# Reading a minibinder's interface with a tail assembly chaperone

The surface this binder covers, on a tail assembly chaperone from Microbacteriaceae, is mostly helical. It mixes nonpolar and charged side chains and takes in some loops and the C-terminal tail. The 90-residue minibinder meets it mainly through its own second and third helices.

Target sequence: MATRATKPAPAFTDADFDNWTEDDEDKAIAALAPDVKHIIVEKKFVGRFEDGVIVQLPLNITLDDLDALSESTENPVEQVKSMLRTIGGEDAVREFSAHNFTETLAMTTRFFDVFQRVAGAKLPES

Starting binder: SEVRREAKEKYEEIKEEVKEVKERVAELVNPLYRGTFDSISDDLDFLERRADRMFANEDADDENLVAIVKLYAFAKKNLDYLEELVEASR

In silico complex, binder last:
């Protein structure tokens, strides 16, 4: 049915809908899970979105920075956008925000996980 | 000391809240958020282990106890935000 109609990226056919299985659904949803990566270079968090775009955020933070983050009413994604605006202006914010929300959330989460582990490691246990 | 006692009380309150929120989010989270939830959960576990060790150490500096509780509370904000997102998608 569908294969007769097109050579480029295909238009959708009735068969695409009628033959859709629960297994197809599960696989498709799993493939949408965000696949962002990060590394740590010197005192910076370096994140990579699925499209290869790089985001950099500082890890050399002060206690005043931690207090500001703790007292902020912004959600975590907005906090990262605020940090990006400071270091890279509106261009950095726009580039970050151009990715789908699950990727930006995953990237935000990775950054704050690293941030908190760095901050936590600096606190003496005794 | 009064600072240590207050920090401990705050920590235990937050720890109980974290347990409750984790259970709710774990039930609601789908594959789109699974990796994010696991990452937040692991970070909370890491900070909790550090906080537990620090509060068990009678020589721990009060200022550091306050700081680790602040870090734990901040990590919980990530979990709370994820809860808002998964609840909104129900």

Every structure and binding outcome here comes from computation rather than experiment. Each design makes substitutions in the template, the best binder so far, and only an improvement replaces that template. Residues belong to the binder unless marked as the target's.

## 1. P31→E and L71→F

If P31→E and L71→F were the only differences from the template, would binding remain the same? Yes, it is predicted to, so neither is kept. In a loop, E31 retains proline's contact with target A30 but loses target I29. On helix 3, the larger F71 adds target L63, G120 and L123 to leucine's contacts, without net benefit for the pair.

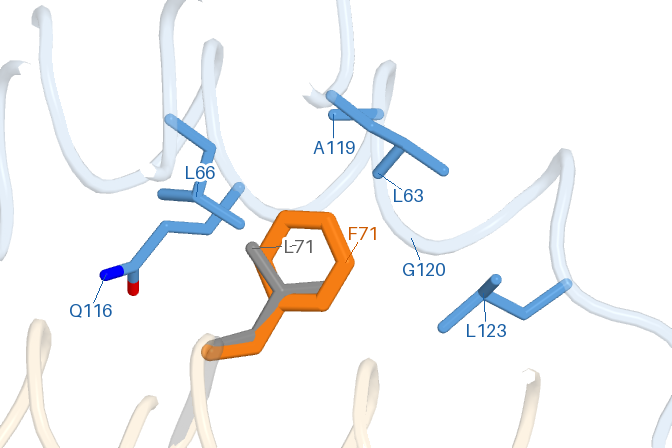
L71→F, with the old side chain gray, the new one orange, and target residues including L63, L66, A119 and L123 blue. Each close-up shows one of several predicted models, with close polar atoms joined by dashes; the discussion ignores those that don't recur across predictions.

## 2. L32→M and K77→N

Is the variant with L32→M and K77→N worse at binding than the template? No, it is modelled as equivalent. Methionine, also nonpolar, takes leucine's place against target L32 and T102. The shorter N77 gives up hydrogen bonds to the backbone of target L69 and S72, suggesting these are dispensable.

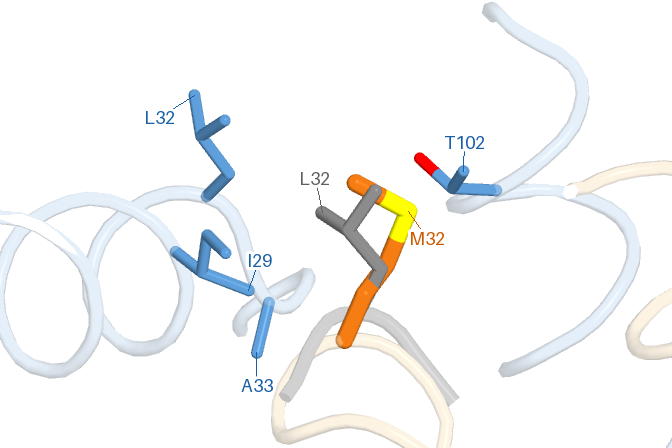
L32→M beside target L32 and T102.

## 3. Y81→H

After Y81→H, how well does this binder bind? About as well as before, by prediction. On helix 3, tyrosine rests against target N75, P76, F101 and L105. Histidine's smaller ring reaches only target N75 and P76, which apparently suffices.

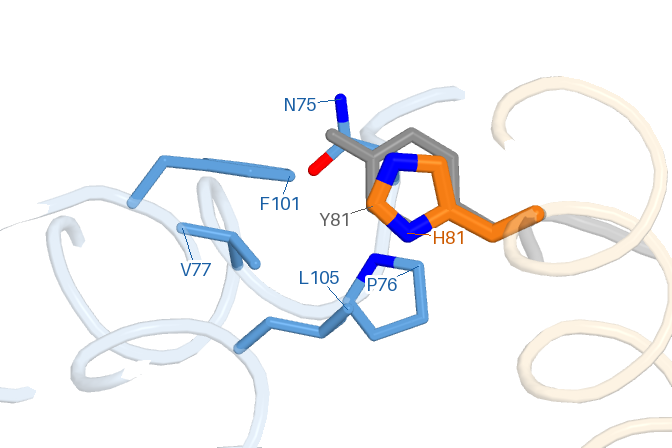
Y81→H beside target N75, P76, F101 and L105.

## 4. Y81→K

True or false: would Y81→K boost affinity? False; predicted affinity falls, and tyrosine stays. Lysine retains only the contact with target N75. Since histidine also lets go of target F101 and L105, the likelier problem is trading a ring beside target P76 for a flexible, charged chain.

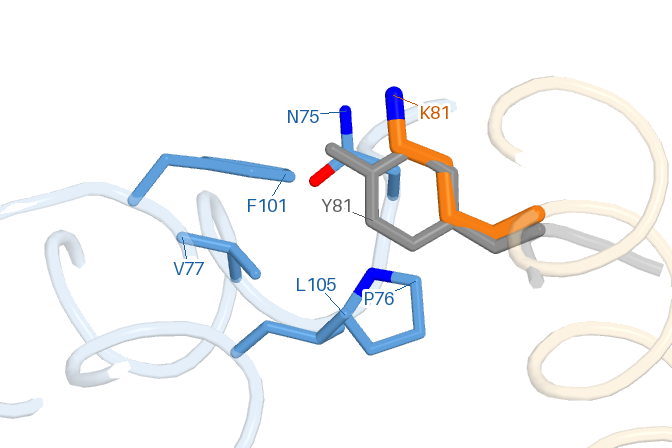
Y81→K beside target N75, P76, F101 and L105.

## 5. D43→S and Y81→F

Should we expect D43→S with Y81→F to keep, gain or lose binding? A gain is predicted, and both enter the template. On helix 2, D43 forms a salt bridge with target R117 but sits near the like charge of target D113. Neutral serine gives up the bridge and hydrogen-bonds to that aspartate, plausibly relieving repulsion. F81 preserves tyrosine's contacts, and L47 now meets target Q116. This design does not separate the two effects.

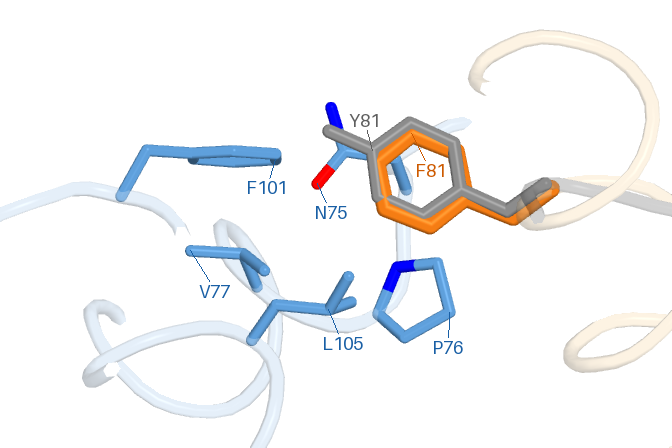
Y81→F beside target N75, P76, F101 and L105.

## 6. T36→D

If T36→D were the only difference, would binding remain the same? No, it is computed to increase, and D36 joins the template. Like threonine, this helix 2 aspartate lies against target L105 and T109, but it also hydrogen-bonds to the latter. That bond may explain the gain, perhaps helped by a new contact between F46 and target A121.

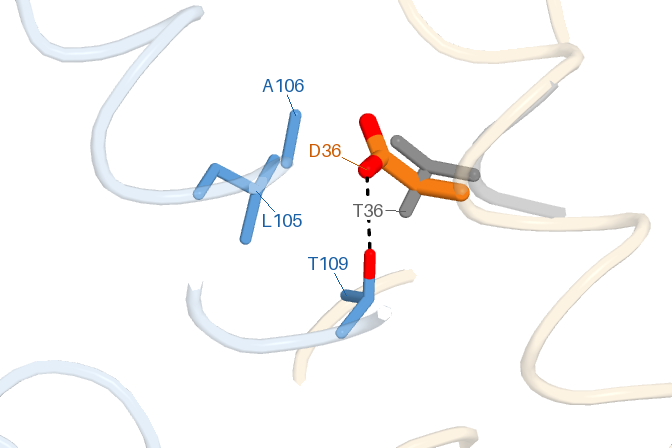
T36→D beside target L105, A106 and T109.

## 7. K77→Q

Is the K77→Q variant a worse binder than the template? No, it is predicted to be equivalent. Lysine here hydrogen-bonds to the backbone of target S72 and E74, whereas glutamine uses that of target S70. A positive charge seems unnecessary.

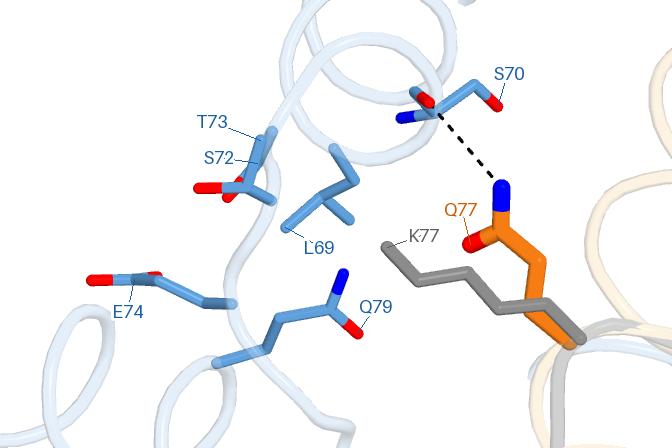
K77→Q beside target S70, S72 and E74.

## 8. L85→F

After L85→F, how well does the binder bind? Much as before, according to the prediction. Near the end of helix 3, phenylalanine keeps target F101 but loses target L105. Neighboring binder residues gain contacts, yet the extra bulk brings no clear advantage.

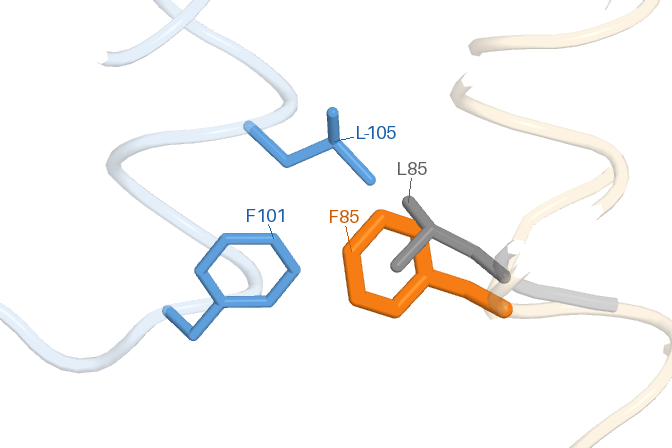
L85→F beside target F101 and L105.

## 9. F46→W

True or false: would F46→W raise affinity? False; computed affinity stays level. Either ring on helix 2 covers target R117, G120 and A121, so the larger tryptophan finds no new partner.

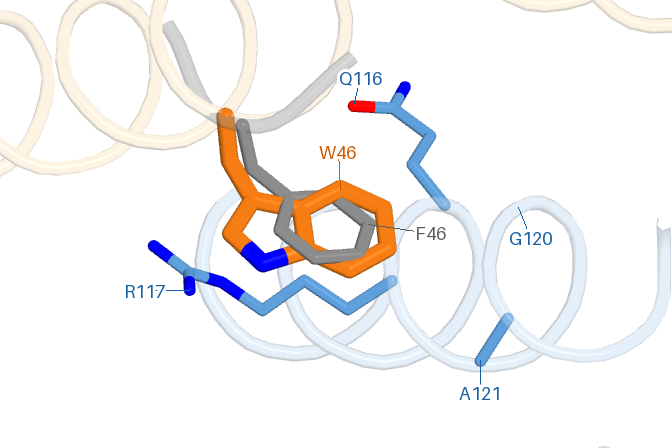
F46→W beside target R117, G120 and A121.

## 10. I68→V

Is the I68→V variant expected to keep, gain or lose binding? It is expected to keep it. Valine is one carbon smaller but still reaches from helix 3 to target L123, preserving the nonpolar contact.

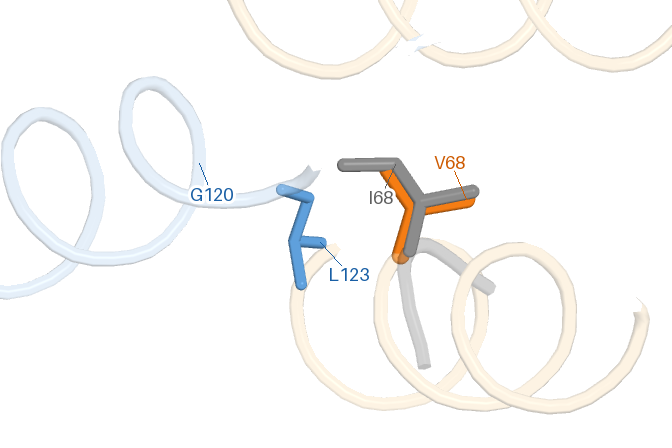
I68→V beside target G120 and L123.

## 11. P31→L and F46→W

If only P31→L and F46→W distinguished a design from the template, would binding remain the same? Yes, modelled binding holds steady. Position 31 trades target I29 and A30 for target D26, while W46 again matches phenylalanine's contacts. The loop's exact partners appear to matter little.

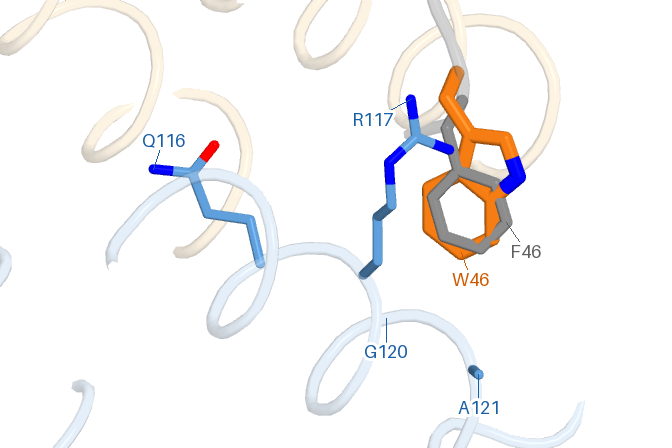
F46→W beside target Q116, R117, G120 and A121.

## 12. R53→Y

Does the R53→Y variant bind worse than the template? No, the two are predicted to be comparable. Tyrosine on helix 2 still leans on target E125 but cannot form arginine's salt bridge. Either that bridge contributes little or new contacts elsewhere, such as N64 with target P124, compensate.

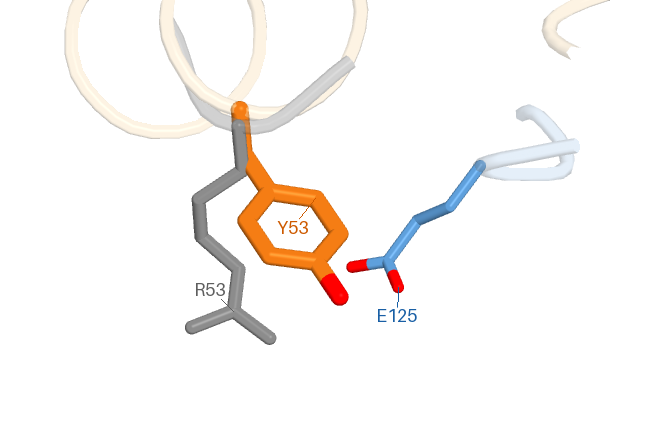
R53→Y beside target E125.

## 13. L65→I and F81→Y

After L65→I and F81→Y, how well does the binder bind? It is expected to do about as well as before. Neither residue at 65 makes lasting contact with the target, and both rings at 81 touch target N75, P76 and L105. Tolerance of the returning tyrosine suggests that D43→S drives the gain in design 5.

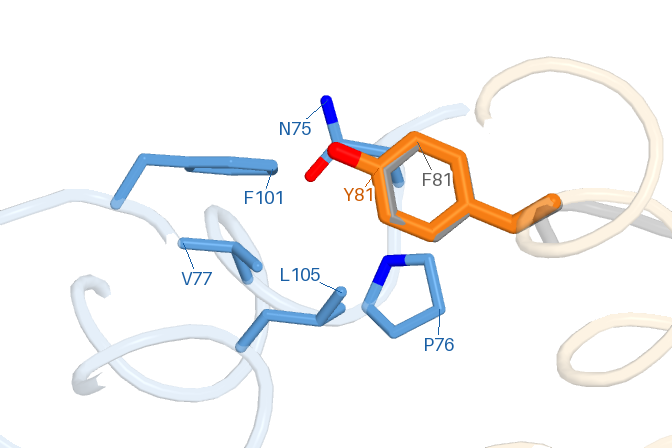
F81→Y beside target N75, P76 and L105.

## 14. P31→G and S39→I

True or false: would P31→G with S39→I boost affinity? False; predicted affinity drops sharply, and the pair is discarded. In the template, P31 rests on target I29 and A30, while S39 on helix 2 grazes target T109 and D113. The variant cannot be placed reliably, so its contacts offer no explanation. Glycine might loosen the loop, or isoleucine might crowd a polar patch.

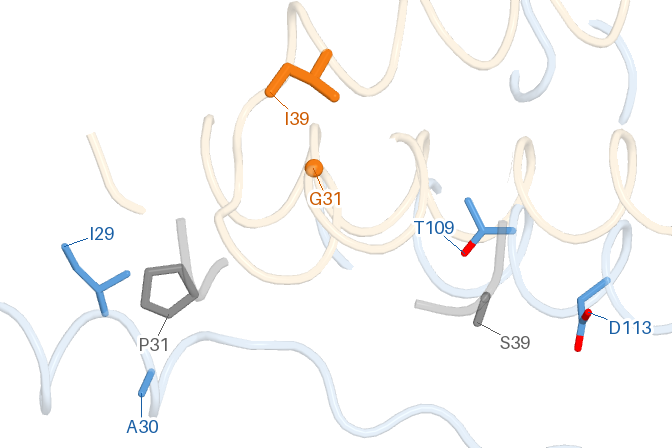
P31→G and S39→I, overlaid on the template's pose, beside target I29, A30, T109 and D113.

## 15. R53→E and F81→R

Should we expect R53→E with F81→R to keep, gain or lose binding? A loss is predicted, so the template stands. E53 replaces a salt bridge with a like charge near target E125, and R50 stops packing against that glutamate. R81 keeps target N75 and P76 but loses target L105. Repulsion could be responsible, as could another charged chain replacing the ring at 81.

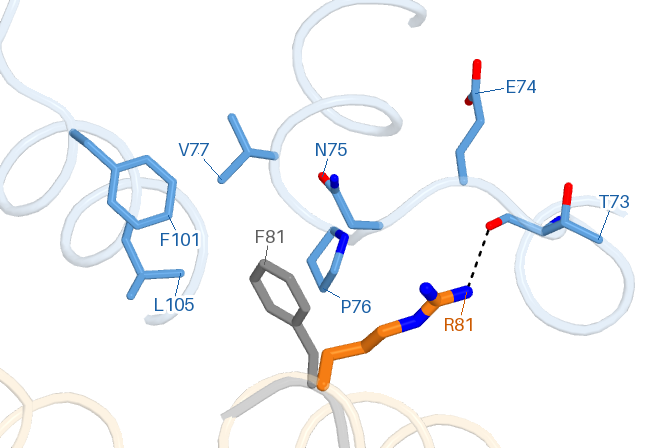
F81→R beside target N75, P76 and L105.

## 16. N57→Y

With N57→Y as the only difference, would binding remain the same? Yes, by computation it would. This loop position exchanges a hydrogen bond to the backbone of target E125 for packing against target E125 and S126, apparently an even trade.

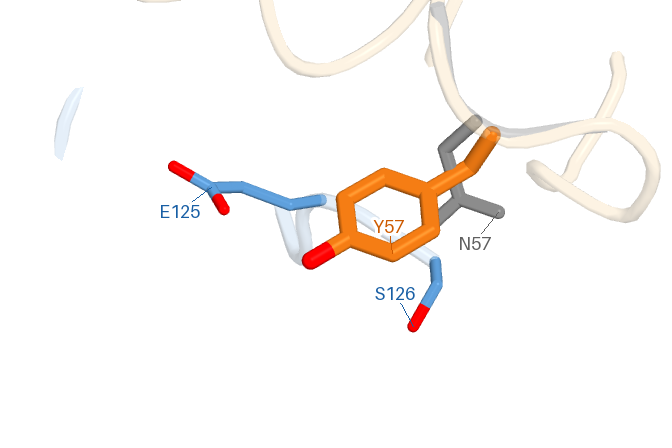
N57→Y beside target E125 and S126.

## 17. N64→H

Is the N64→H variant worse at binding than the template? No, it is modelled as equivalent. Asparagine on helix 3 only brushes target L123 and P124. Histidine's ring settles against the proline, to no evident benefit.

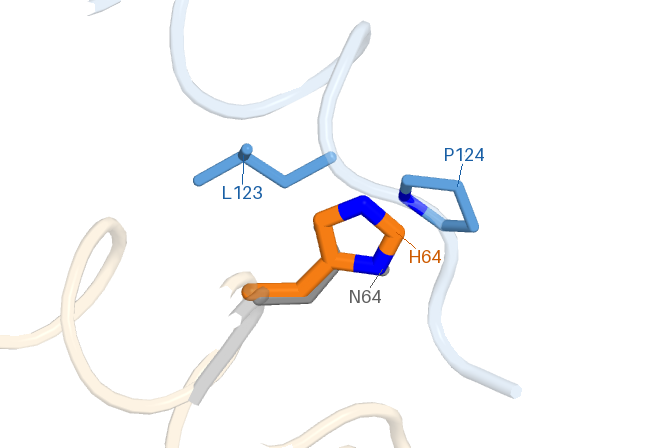
N64→H beside target L123 and P124.

## 18. P31→G and L85→V

After P31→G and L85→V, how well does the binder bind? It is predicted to bind better, and both enter the template. Glycine only skims target I29, A30 and A33, while valine keeps target F101 and releases target L105. These lighter contacts do not explain the gain, though smaller residues may let the binder settle differently, as N78 now reaches target F112. Neither substitution can take sole credit, but glycine's presence here shifts suspicion in design 14 toward S39→I.

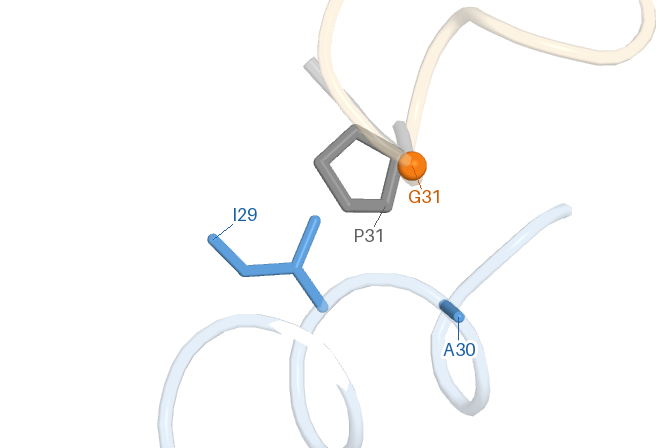
P31→G beside target I29 and A30.

## 19. I40→L

True or false: would I40→L raise affinity? False; predicted affinity stays level, and isoleucine remains. Both isomers sit on helix 2 against target T109, which seems indifferent to where the side chain branches.

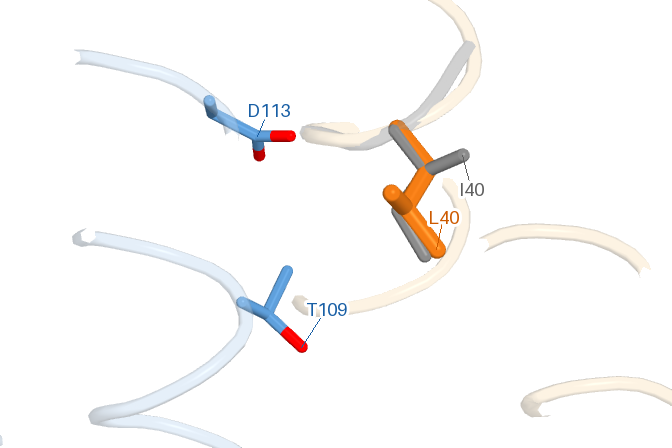
I40→L beside target T109 and D113.

## What this target wants from a binder

The best binder is design 18, which carries P31→G, T36→D, D43→S, Y81→F and L85→V. It is predicted to bind far better than the starting sequence, with a confidently modelled interface.

Final binder: SEVRREAKEKYEEIKEEVKEVKERVAELVNGLYRGDFDSISDSLDFLERRADRMFANEDADDENLVAIVKLYAFAKKNLDFLEEVVEASR

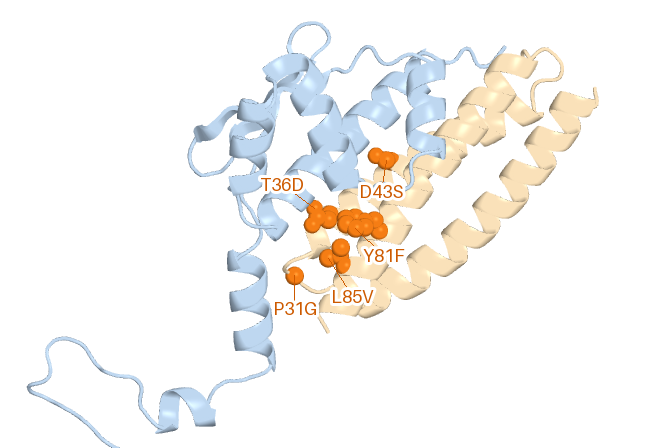
The final complex, with the target pale blue, the binder pale orange, and side chains that differ from the start as orange spheres.

Along helix 2, the predictions favor short polar side chains with hydrogen-bond partners: aspartate at 36 for target T109, and neutral serine at 43 for target D113. Farther along, an aromatic residue at 46 covers target R117, G120 and A121. R50 and R53 pair with target E125, although tyrosine also serves at 53.

Along helix 3, they favor mostly nonpolar packing, including a ring at 81 beside target N75 and P76. A67 and I68 meet target L123, L71 meets target L66 and A119, and F74 meets target L69, F112 and F115, while K70 adds a salt bridge to target D67. Positions 50, 67, 70 and 74 are never varied, so their roles rest on modelled contacts alone. Glycine at 31 and valine at 85 are favored as a pair.

The predictions argue against lysine at 81 and, less certainly because each is changed alongside another position, against arginine at 81, isoleucine at 39, and acidic residues at 43 or 53 facing the target's own. Larger side chains at 46, 71 or 85 bring no predicted gain, so matching the local chemistry looks more useful here than adding bulk.